# Fitting a nanobody to a UPF0235 protein

A surface that mixes greasy side chains, exposed backbone and charges of both signs is awkward to grip: a binder must cover the nonpolar parts without stranding polar groups away from water. That is the problem posed by this site on UPF0235 protein ENJ00_10210 from Planctomycetota. All structures and outcomes here are computed, not measured.

The target, possibly one domain of the protein: MSPIEPTDGGVLIRIKAVPGAKREQIAGRLGDRLKVKVSAPPEAGKANKAICAIIAKQLAVKSAAVEVIKGMSNPEKTIRVLGISAEVARDRLGLGEESA

The starting nanobody: DVQLVESGGGSVQAGGSLRLSCAASGKIYRIKTMGWFRQAPGKEREGVAAGGTRGGDTYYADSVKGRFTVSLDNAENTVYLQMNSLKPEDTALYYCAASRLIITSDIEAEDFHYWGQGTQVTVSS

Here is the predicted structure of the unmutated complex.
């Protein structure tokens, strides 16, 4: 199952925030979630802002288009991204044509 | 898709220099990061150096900082690794690698999507 789900006007992205990084970085897939390395604790609001910023940069969308909608205080989060198709999002996140 | 072709490997004496090249072709617009990994016999493959295809910061393993320089030529879609002050410990099979992801810190193999065949670097004492 893909970490990315299409929606009206954009996508939802299921992620797992992994602590201990020096700087935020999107990493590979972990099951049905996209691994995102963070420097702040995954439970903190600071991590949520940083996650949205790096996702916006990777997808080349405006920061305002990216929001945590589930798991605000949980390492397992759902991110809404507006203004992008699932196909383009998968490609830009390194998940396109996933086959193992 | 993306193909990577390496060149420049060989044998040198300790203290010497080599320059590796890696030409990318295909759907290169997908690539955000290019870099180099190496694997010595009996050791795990390790990240050596990487840089963004649209400029930005470069990243180096601590063991090569100050001696190795990664650079990109966007007009030729080529990444280079200049290796100076080579040591016997640098002996390894060197791989060019590319990622669709923006790499900002740790250079980990799982984050790279395209790989070259590898080129041998041998440094004798």
């Amino acid at each position: 199952m893909s970490p990315i789900e299409p929606t009206d006007g954009g996508v939802l992205i299921r992620i797992k925030a992994v602590p201990g990084a020096k700087r935020e970085q999107i990493a590979g897939r972990l099951g049905d979630r996209l691994k995102v390395k963070v420097s702040a604790p995954p439970e903190a609001g600071k991590a949520n802002k940083a996650i949205c910023a790096i996702i916006a940069k990777q997808l080349a969308v405006k920061s305002a288009a990216v929001e945590v909608i589930k798991g605000m205080s949980n390492p397992e989060k759902t991110i809404r991204v507006l203004g992008i198709s699932a196909e383009v999002a998968r490609d830009r996140l390194g998940l396109g044509e996933e086959s193992a | 898709d993306v193909q990577l072709v390496e060149s420049g490997g060989g044998s040198v004496q300790a203290g010497g220099s080599l320059r590796l090249s890696c030409a990318a072709s295909g759907k290169i617009y997908r690539i955000k990061t290019m870099g180099w990994f190496r694997q010595a016999p009996g050791k795990e493959r390790e990240g050596v150096a990487a840089g963004g295809t649209r400029g930005g910061d470069t990243y180096y393993a601590d063991s090569v900082k100050g001696r190795f320089t990664v650079s990109l030529d966007n007009a030729e879609n080529t990444v280079y690794l200049q290796m100076n002050s080579l040591k016997p410990e640098d002996t390894a099979l060197y791989y060019c690698a590319a990622s669709r992801l923006i790499i900002t810190s740790d250079i980990e193999a799982e984050d790279f999507h395209y790989w070259g065949q590898g080129t041998q670097v041998t440094v004798s004492s």

Numbering runs sequentially along each chain, without an antibody scheme. Mutated residues are always the binder's, and their contact partners the target's. Each mutant is made from the running best, initially the starting design, and compared with it.

## 1. Leu101Phe and Thr104Ala

In the binder's CDR3 loop, Leu101 rests on the target's Ile26, Ala27 and Leu93, while Thr104 hydrogen-bonds with Glu24 and Gln25. Can you tell whether these mutations improve affinity?

Predicted affinity drops. No reliable pose emerges, but the bulkier ring or the missing threonine hydroxyl could be responsible.

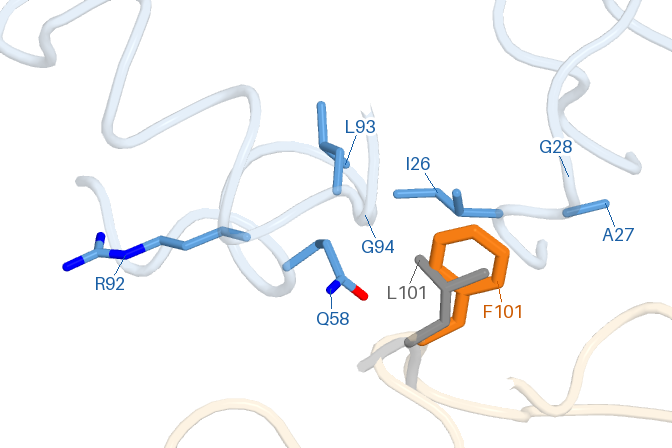
Leu101Phe near Ile26, Ala27 and Leu93, with the old side chain gray, the new one orange and target residues blue. Each close-up shows one of several predicted models, with close polar atoms joined by dashes; only those that persist from model to model count as bonds in the text.

## 2. Arg30Asn, Leu101Tyr and Ile102Arg

Arg30 in CDR1 forms a salt bridge with Asp91. In CDR3, Leu101 covers the nonpolar patch around Ile26, and Ile102 lies against Lys57 and Gln58. True or false: these mutations would boost affinity.

False; computed affinity goes down, and the placement is uncertain. Arginine beside the target's Lys57 may be repelled, although no mutation is isolated here.

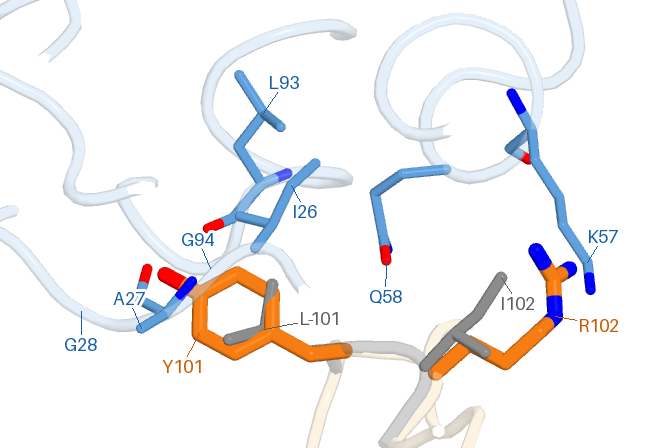
Leu101Tyr and Ile102Arg, laid onto the earlier pose, near Ile26, Lys57 and Gln58.

## 3. Arg100Gly, Leu101Phe and Ser105Asn

Arg100 touches Gly94 and makes a backbone hydrogen bond to Gln58. Leu101 meets Ile26, Ala27 and Leu93, while Ser105 grazes Arg23 and Gln25. How does this mutant compare with the running best?

It is predicted to bind worse and cannot be placed with confidence. Glycine might loosen CDR3, but either companion could also hurt.

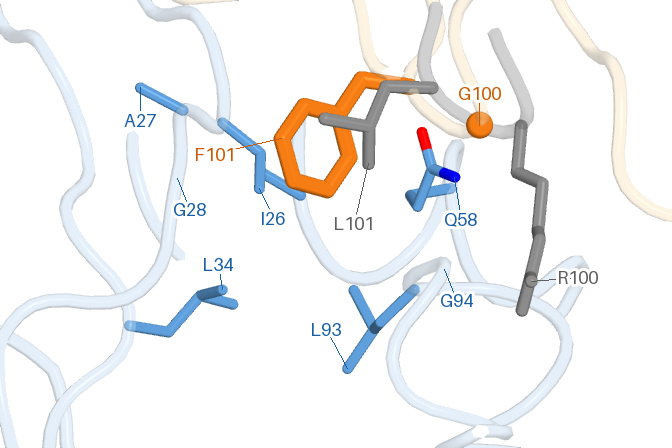
Leu101Phe and Arg100Gly near Ile26, Gln58, Leu93 and Gly94.

## 4. Ile102Val, Ile103Leu and Thr104Ile

These CDR3 neighbors contact Lys57 and Gln58 (Ile102), Gln25 (Ile103), and Glu24 and Gln25 (Thr104). Is the binder improved by changing them?

It appears not; modelled binding worsens, with no dependable pose. Isoleucine lacks threonine's hydroxyl, one possible cause among these changes.

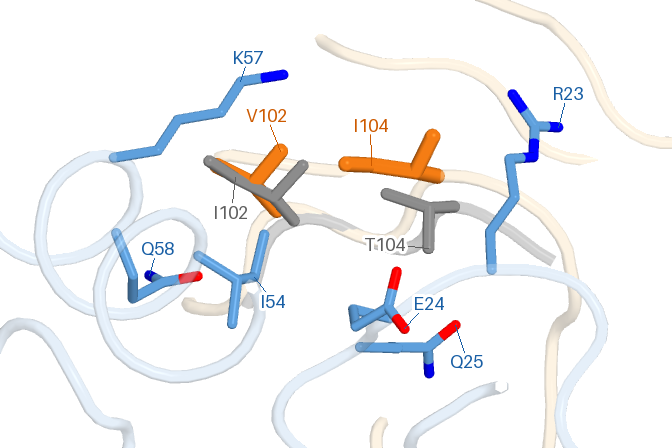
Ile102Val and Thr104Ile, laid onto the earlier pose, near Glu24, Gln25, Lys57 and Gln58.

## 5. Asp57Ser, Thr104Ala and Glu108Ile

Asp57 in CDR2 pairs with Arg23, Glu108 in CDR3 pairs with Lys37, and Thr104 bonds to the Glu24 backbone. Do these mutations improve affinity?

No, expected affinity falls, and the geometry is unresolved. Removing acids that face a positive surface plausibly hurts, as might losing the hydroxyl.

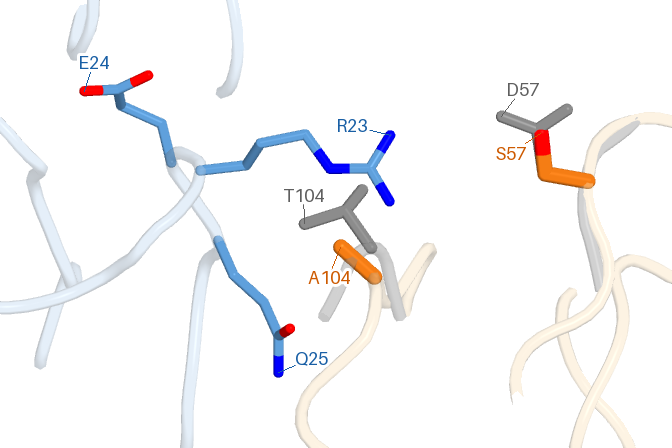
Thr104Ala and Asp57Ser, laid onto the earlier pose, near Arg23, Glu24 and Gln25.

## 6. Leu101Pro and Glu108Thr

Leu101 sits on Ile26, Ala27 and Leu93, and Glu108 balances the charge of Lys37. True or false: this pair of mutations would raise affinity.

False; predicted affinity declines, without a trustworthy pose. Proline may bend the loop and cover less of the patch, while threonine gives up the charge.

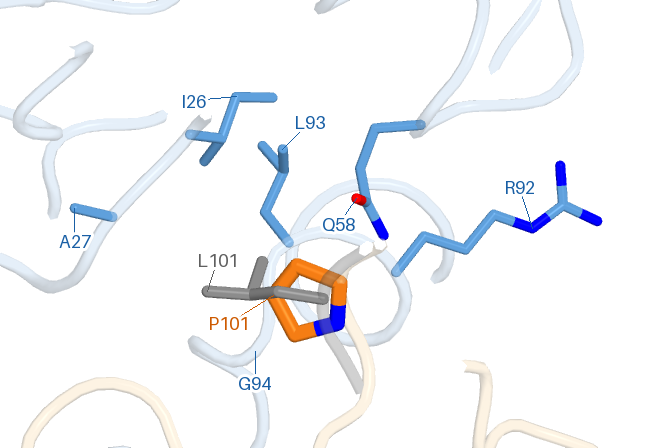
Leu101Pro, laid onto the earlier pose, near Ile26, Ala27 and Leu93.

## 7. His113Leu

His113, late in CDR3, only brushes Gly94. Following this mutation, how does binding compare with the running best?

It is computed to be worse, and the pose becomes uncertain. So faint a contact does not explain the loss.

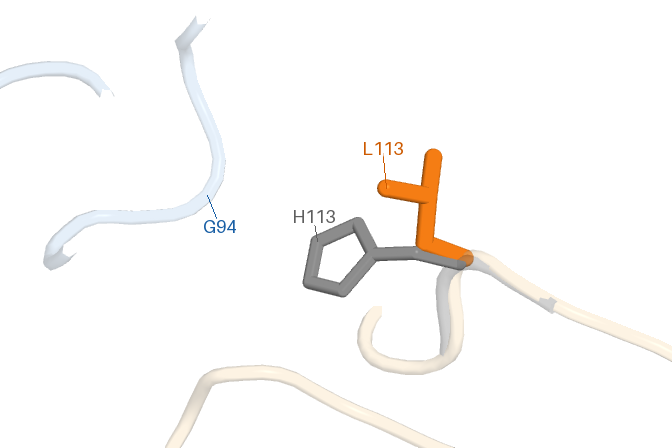
His113Leu, laid onto the earlier pose, near Gly94.

## 8. Ile102Tyr

Ile102 leans on the target's helical Lys57 and Gln58, with a backbone hydrogen bond to the latter. Is the binder improved by tyrosine here?

Apparently not; predicted binding worsens. No convincing complex emerges, perhaps because the ring is too large to fit against the helix.

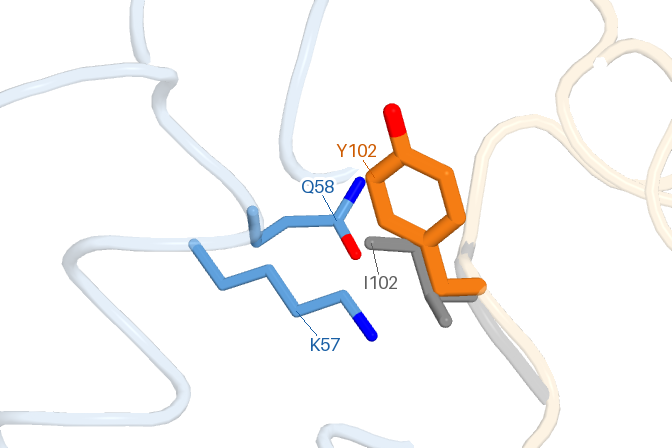
Ile102Tyr beside Lys57 and Gln58.

## 9. Thr104Asn

Thr104 hydrogen-bonds to the Glu24 backbone and makes a backbone hydrogen bond to Gln25. Would you say asparagine improves affinity?

No, predicted affinity is about steady, and the starting design remains the running best. Asn104 keeps the same bonds, suggesting that a small amide can stand in for the hydroxyl.

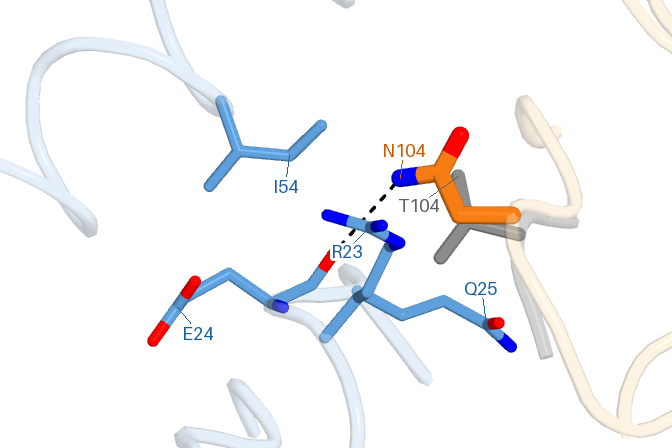
Thr104Asn near Arg23, Glu24, Gln25 and Ile54.

## 10. Tyr29Arg and Arg100Lys

Tyr29 in CDR1 has no lasting target contact, while Arg100 meets Gln58 and Gly94. True or false: these mutations would boost affinity.

True, predicted affinity goes up, and both carry forward. Lys100 keeps the old contacts and adds a salt bridge to Asp91, whereas Arg29 makes no consistent contact. The new charge pairing may explain the gain, but neither mutation is tested alone.

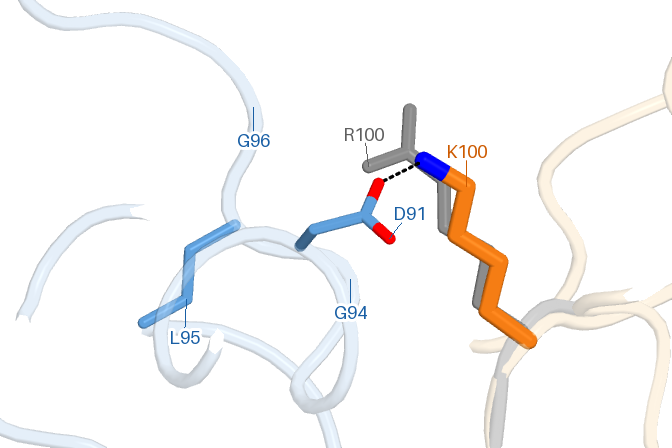
Arg100Lys near Asp91 and Gly94.

## 11. Lys32Tyr, Leu101Tyr and Glu108Phe

Lys32 in CDR1 scarcely reaches Gln58, Leu101 covers Ile26, Ala27 and Leu93, and Glu108 pairs with Lys37. How does this mutant compare with the running best?

It is predicted to bind better and becomes the running best. Tyr32 packs against Gln58 and Arg92. Tyr101 extends the old contacts to Gly28 and Gln58 and hydrogen-bonds to the Leu93 backbone. Phe108 trades its salt bridge for packing on Lys22 and Arg23, whose long side chains can support a ring.

The pose also shifts. The binder's Arg29 takes over Asp91 from Lys100, which also leaves Gly94. Ile102 gains packing on Ile54 and a backbone bond to Gln25, but loses its packing on Gln58. Broader aromatic coverage probably helps, though the credit cannot be divided. Leu101Tyr also appears in mutant 2, so context seems to matter.

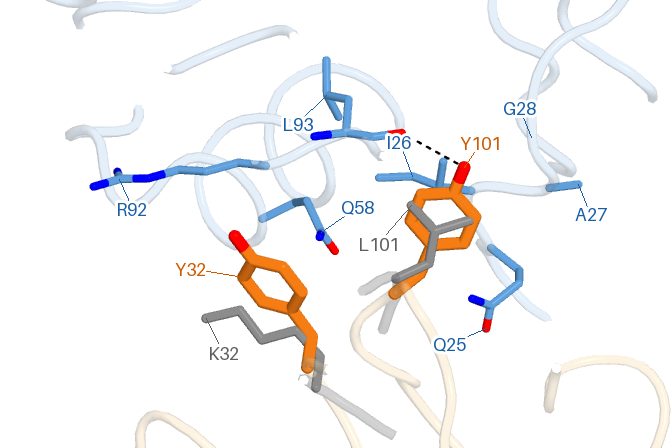
Leu101Tyr and Lys32Tyr near Ile26, Gly28, Gln58, Arg92 and Leu93.

## 12. Tyr101Arg and Thr104Ile

Tyr101 spans the patch from Ile26 to Leu93, while Thr104 bonds to the Glu24 backbone and touches Ile54. Is the binder improved by these mutations?

It appears not; modelled binding worsens greatly, leaving no reliable pose. A charge on the nonpolar patch, the lost hydrogen bonds, or both may be responsible.

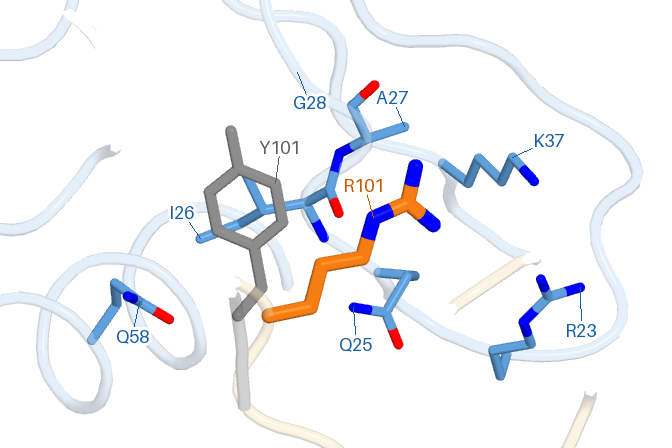
Tyr101Arg, laid onto the earlier pose, near Ile26, Ala27, Gly28 and Gln58.

## 13. Arg30Asn, Tyr101Ser and Glu110Leu

Arg30 now lacks a steady partner, Tyr101 covers the Ile26 patch, and Glu110 in CDR3 forms salt bridges with Arg23 and Lys37. Can you tell whether these mutations improve affinity?

Predicted affinity drops sharply, and the placement is uncertain. Serine probably leaves the patch uncovered, while leucine cannot balance the target's positive charges.

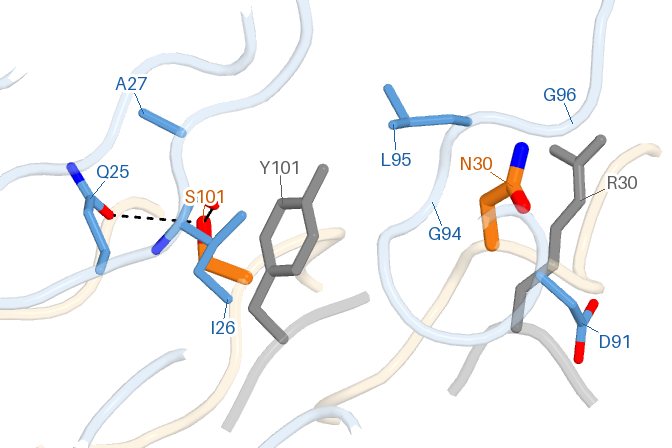
Tyr101Ser and Arg30Asn near Ile26, Ala27 and Asp91.

## 14. Ile102Val

Ile102 packs against Ile54 and Lys57 and makes backbone hydrogen bonds to Gln25 and Gln58. True or false: valine would boost affinity.

True, computed affinity rises, and the mutation is kept. Val102 retains those contacts and adds packing on Gln58, while the binder's Ile103 gains a backbone bond to Lys57. One carbon fewer may let the loop settle closer to the helix. In mutant 4, this same change has other companions and a different parent.

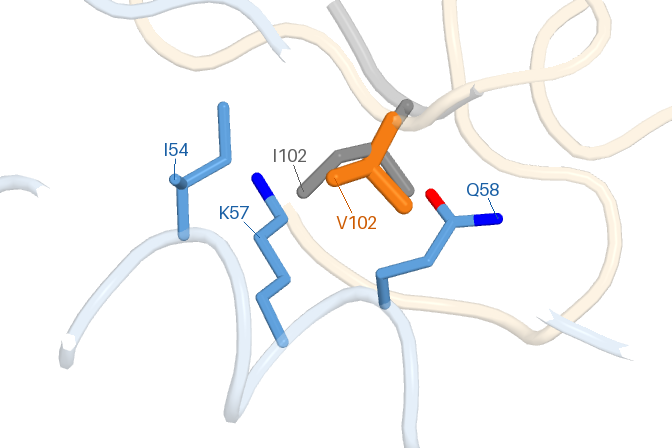
Ile102Val beside Ile54, Lys57 and Gln58.

## 15. Tyr101Thr

Tyr101 contacts Ile26, Gly28, Gln58 and Leu93, and hydrogen-bonds to the Leu93 backbone. With threonine here, how does binding compare with the running best?

It is predicted to be far worse, with no credible pose. Threonine offers a hydroxyl too, but presumably lacks the reach and broad face this patch needs.

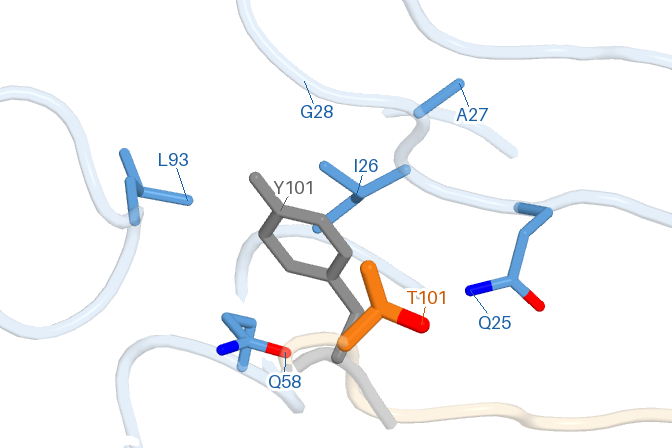
Tyr101Thr, laid onto the earlier pose, near Ile26, Gly28, Gln58 and Leu93.

## 16. Tyr32Leu, Val102Ile and Ile103Val

Tyr32 rests on Gln58 and Arg92, Val102 nestles against Ile54, Lys57 and Gln58, and Ile103 makes a backbone bond to Lys57. Is the binder improved by these mutations?

It seems not; predicted binding worsens and the pose moves. Leu32 only skims Leu93 and Gly94, Val103 loses steady contact, and Ile102 now meets Ile26, Gln58 and Leu93. The binder's Arg54 gains Gln58, Asp91 and Arg92, but Tyr101 leaves Ile26 and Gly28, and Lys100 loses its bond to Gln58. The new contacts apparently fail to repay the losses.

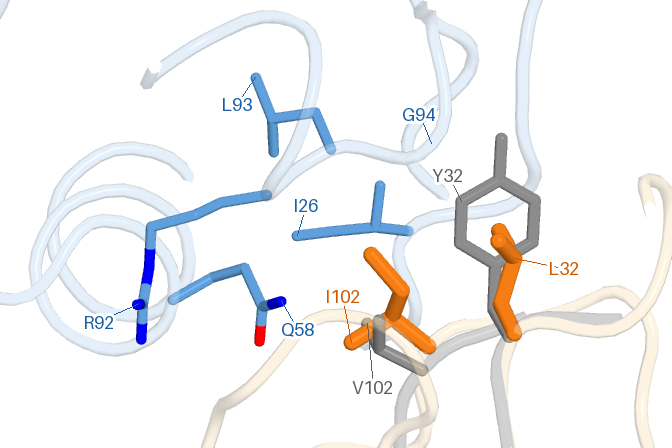
Val102Ile and Tyr32Leu, with the old binder laid onto the new pose, near Ile26, Gln58, Arg92 and Leu93.

## 17. Tyr32Leu

The ring of Tyr32 lies against both Gln58 and Arg92. Does leucine here, on its own, improve affinity?

No, expected affinity falls steeply. Leu32 keeps only Gln58, the binder's Tyr101 loses Leu93, and Phe108 loses Lys22. The binder's Arg54 also ends up near the like-charged Arg92. The ring therefore seems to brace the wider interface, and the rearrangement in mutant 16 may partly cushion its loss.

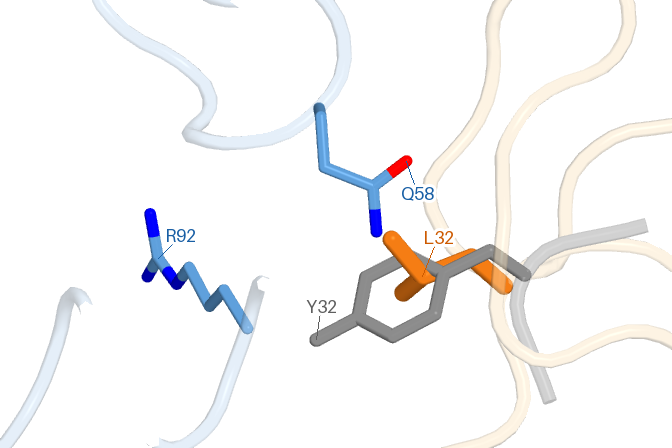
Tyr32Leu beside Gln58 and Arg92.

## 18. Asp111Gln

Asp111 in CDR3 forms a salt bridge with Arg23 and touches Gln25. True or false: glutamine would boost affinity.

False; modelled affinity goes down. Gln111 keeps only Gln25. Although the binder's Asp106 picks up Arg23, Val102 loses Ile54 and its bond to Gln25, and Thr104 loses its bond to Glu24. The original salt bridge may help hold CDR3 in position.

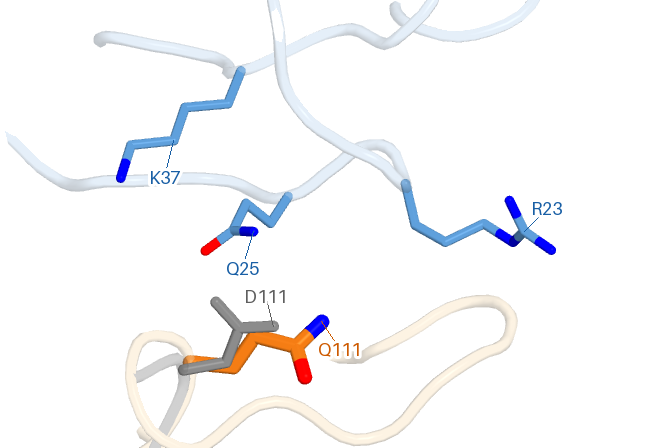
Asp111Gln near Arg23, Gln25 and Lys37.

## 19. Ser105Trp

Ser105 in CDR3 makes only glancing contact with Arg23. With tryptophan here, how does binding compare with the running best?

It is predicted to be far worse, and no firm pose emerges. The contacts offer little explanation, though so large a ring may crowd the loop.

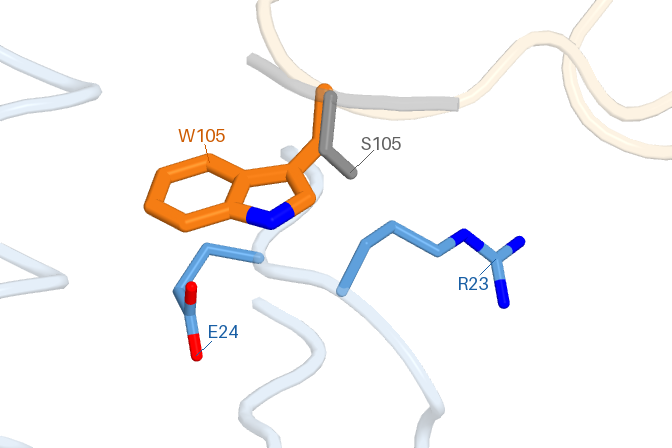
Ser105Trp, laid onto the earlier pose, near Arg23 and Glu24.

## What this target wants

The best design is mutant 14, carrying Tyr29Arg, Lys32Tyr, Arg100Lys, Leu101Tyr, Ile102Val and Glu108Phe. It is predicted to bind far better than the start, with moderate confidence in its interface.

Its sequence: DVQLVESGGGSVQAGGSLRLSCAASGKIRRIYTMGWFRQAPGKEREGVAAGGTRGGDTYYADSVKGRFTVSLDNAENTVYLQMNSLKPEDTALYYCAASKYVITSDIFAEDFHYWGQGTQVTVSS

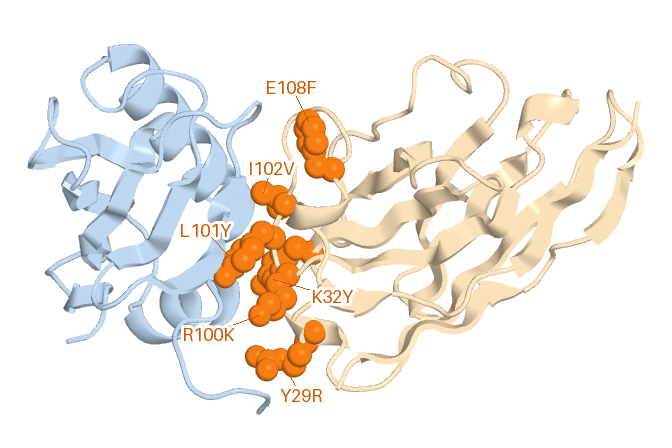
The final complex, with the target pale blue, the binder pale orange and side chains that differ from the start as orange spheres.

The predictions favor tyrosine at binder position 101, covering the target's Ile26, Gly28, Gln58 and Leu93 and bonding to the Leu93 backbone, and tyrosine at 32, against Gln58 and Arg92. Shrinking either ring alone is costly. Position 102 suits compact valine against Ile54, Lys57 and Gln58, within a CDR3 stretch held by backbone hydrogen bonds. Position 104 appears to suit a small polar side chain that can bond to the Glu24 backbone.

Around this core, the models favor complementary charges: the binder's Glu110 and Asp111 facing Arg23, with Glu110 also reaching Lys37, and Arg29 facing Asp91. The binder's Phe108 packs on Lys22 and Arg23, and its Tyr59 hydrogen-bonds to Lys57, though neither is tested alone.

The predictions argue against small side chains at 101, large rings at 102 or 105, neutralizing Asp111, and leucine at 113. Even a position that hardly touches the target may not be free to change.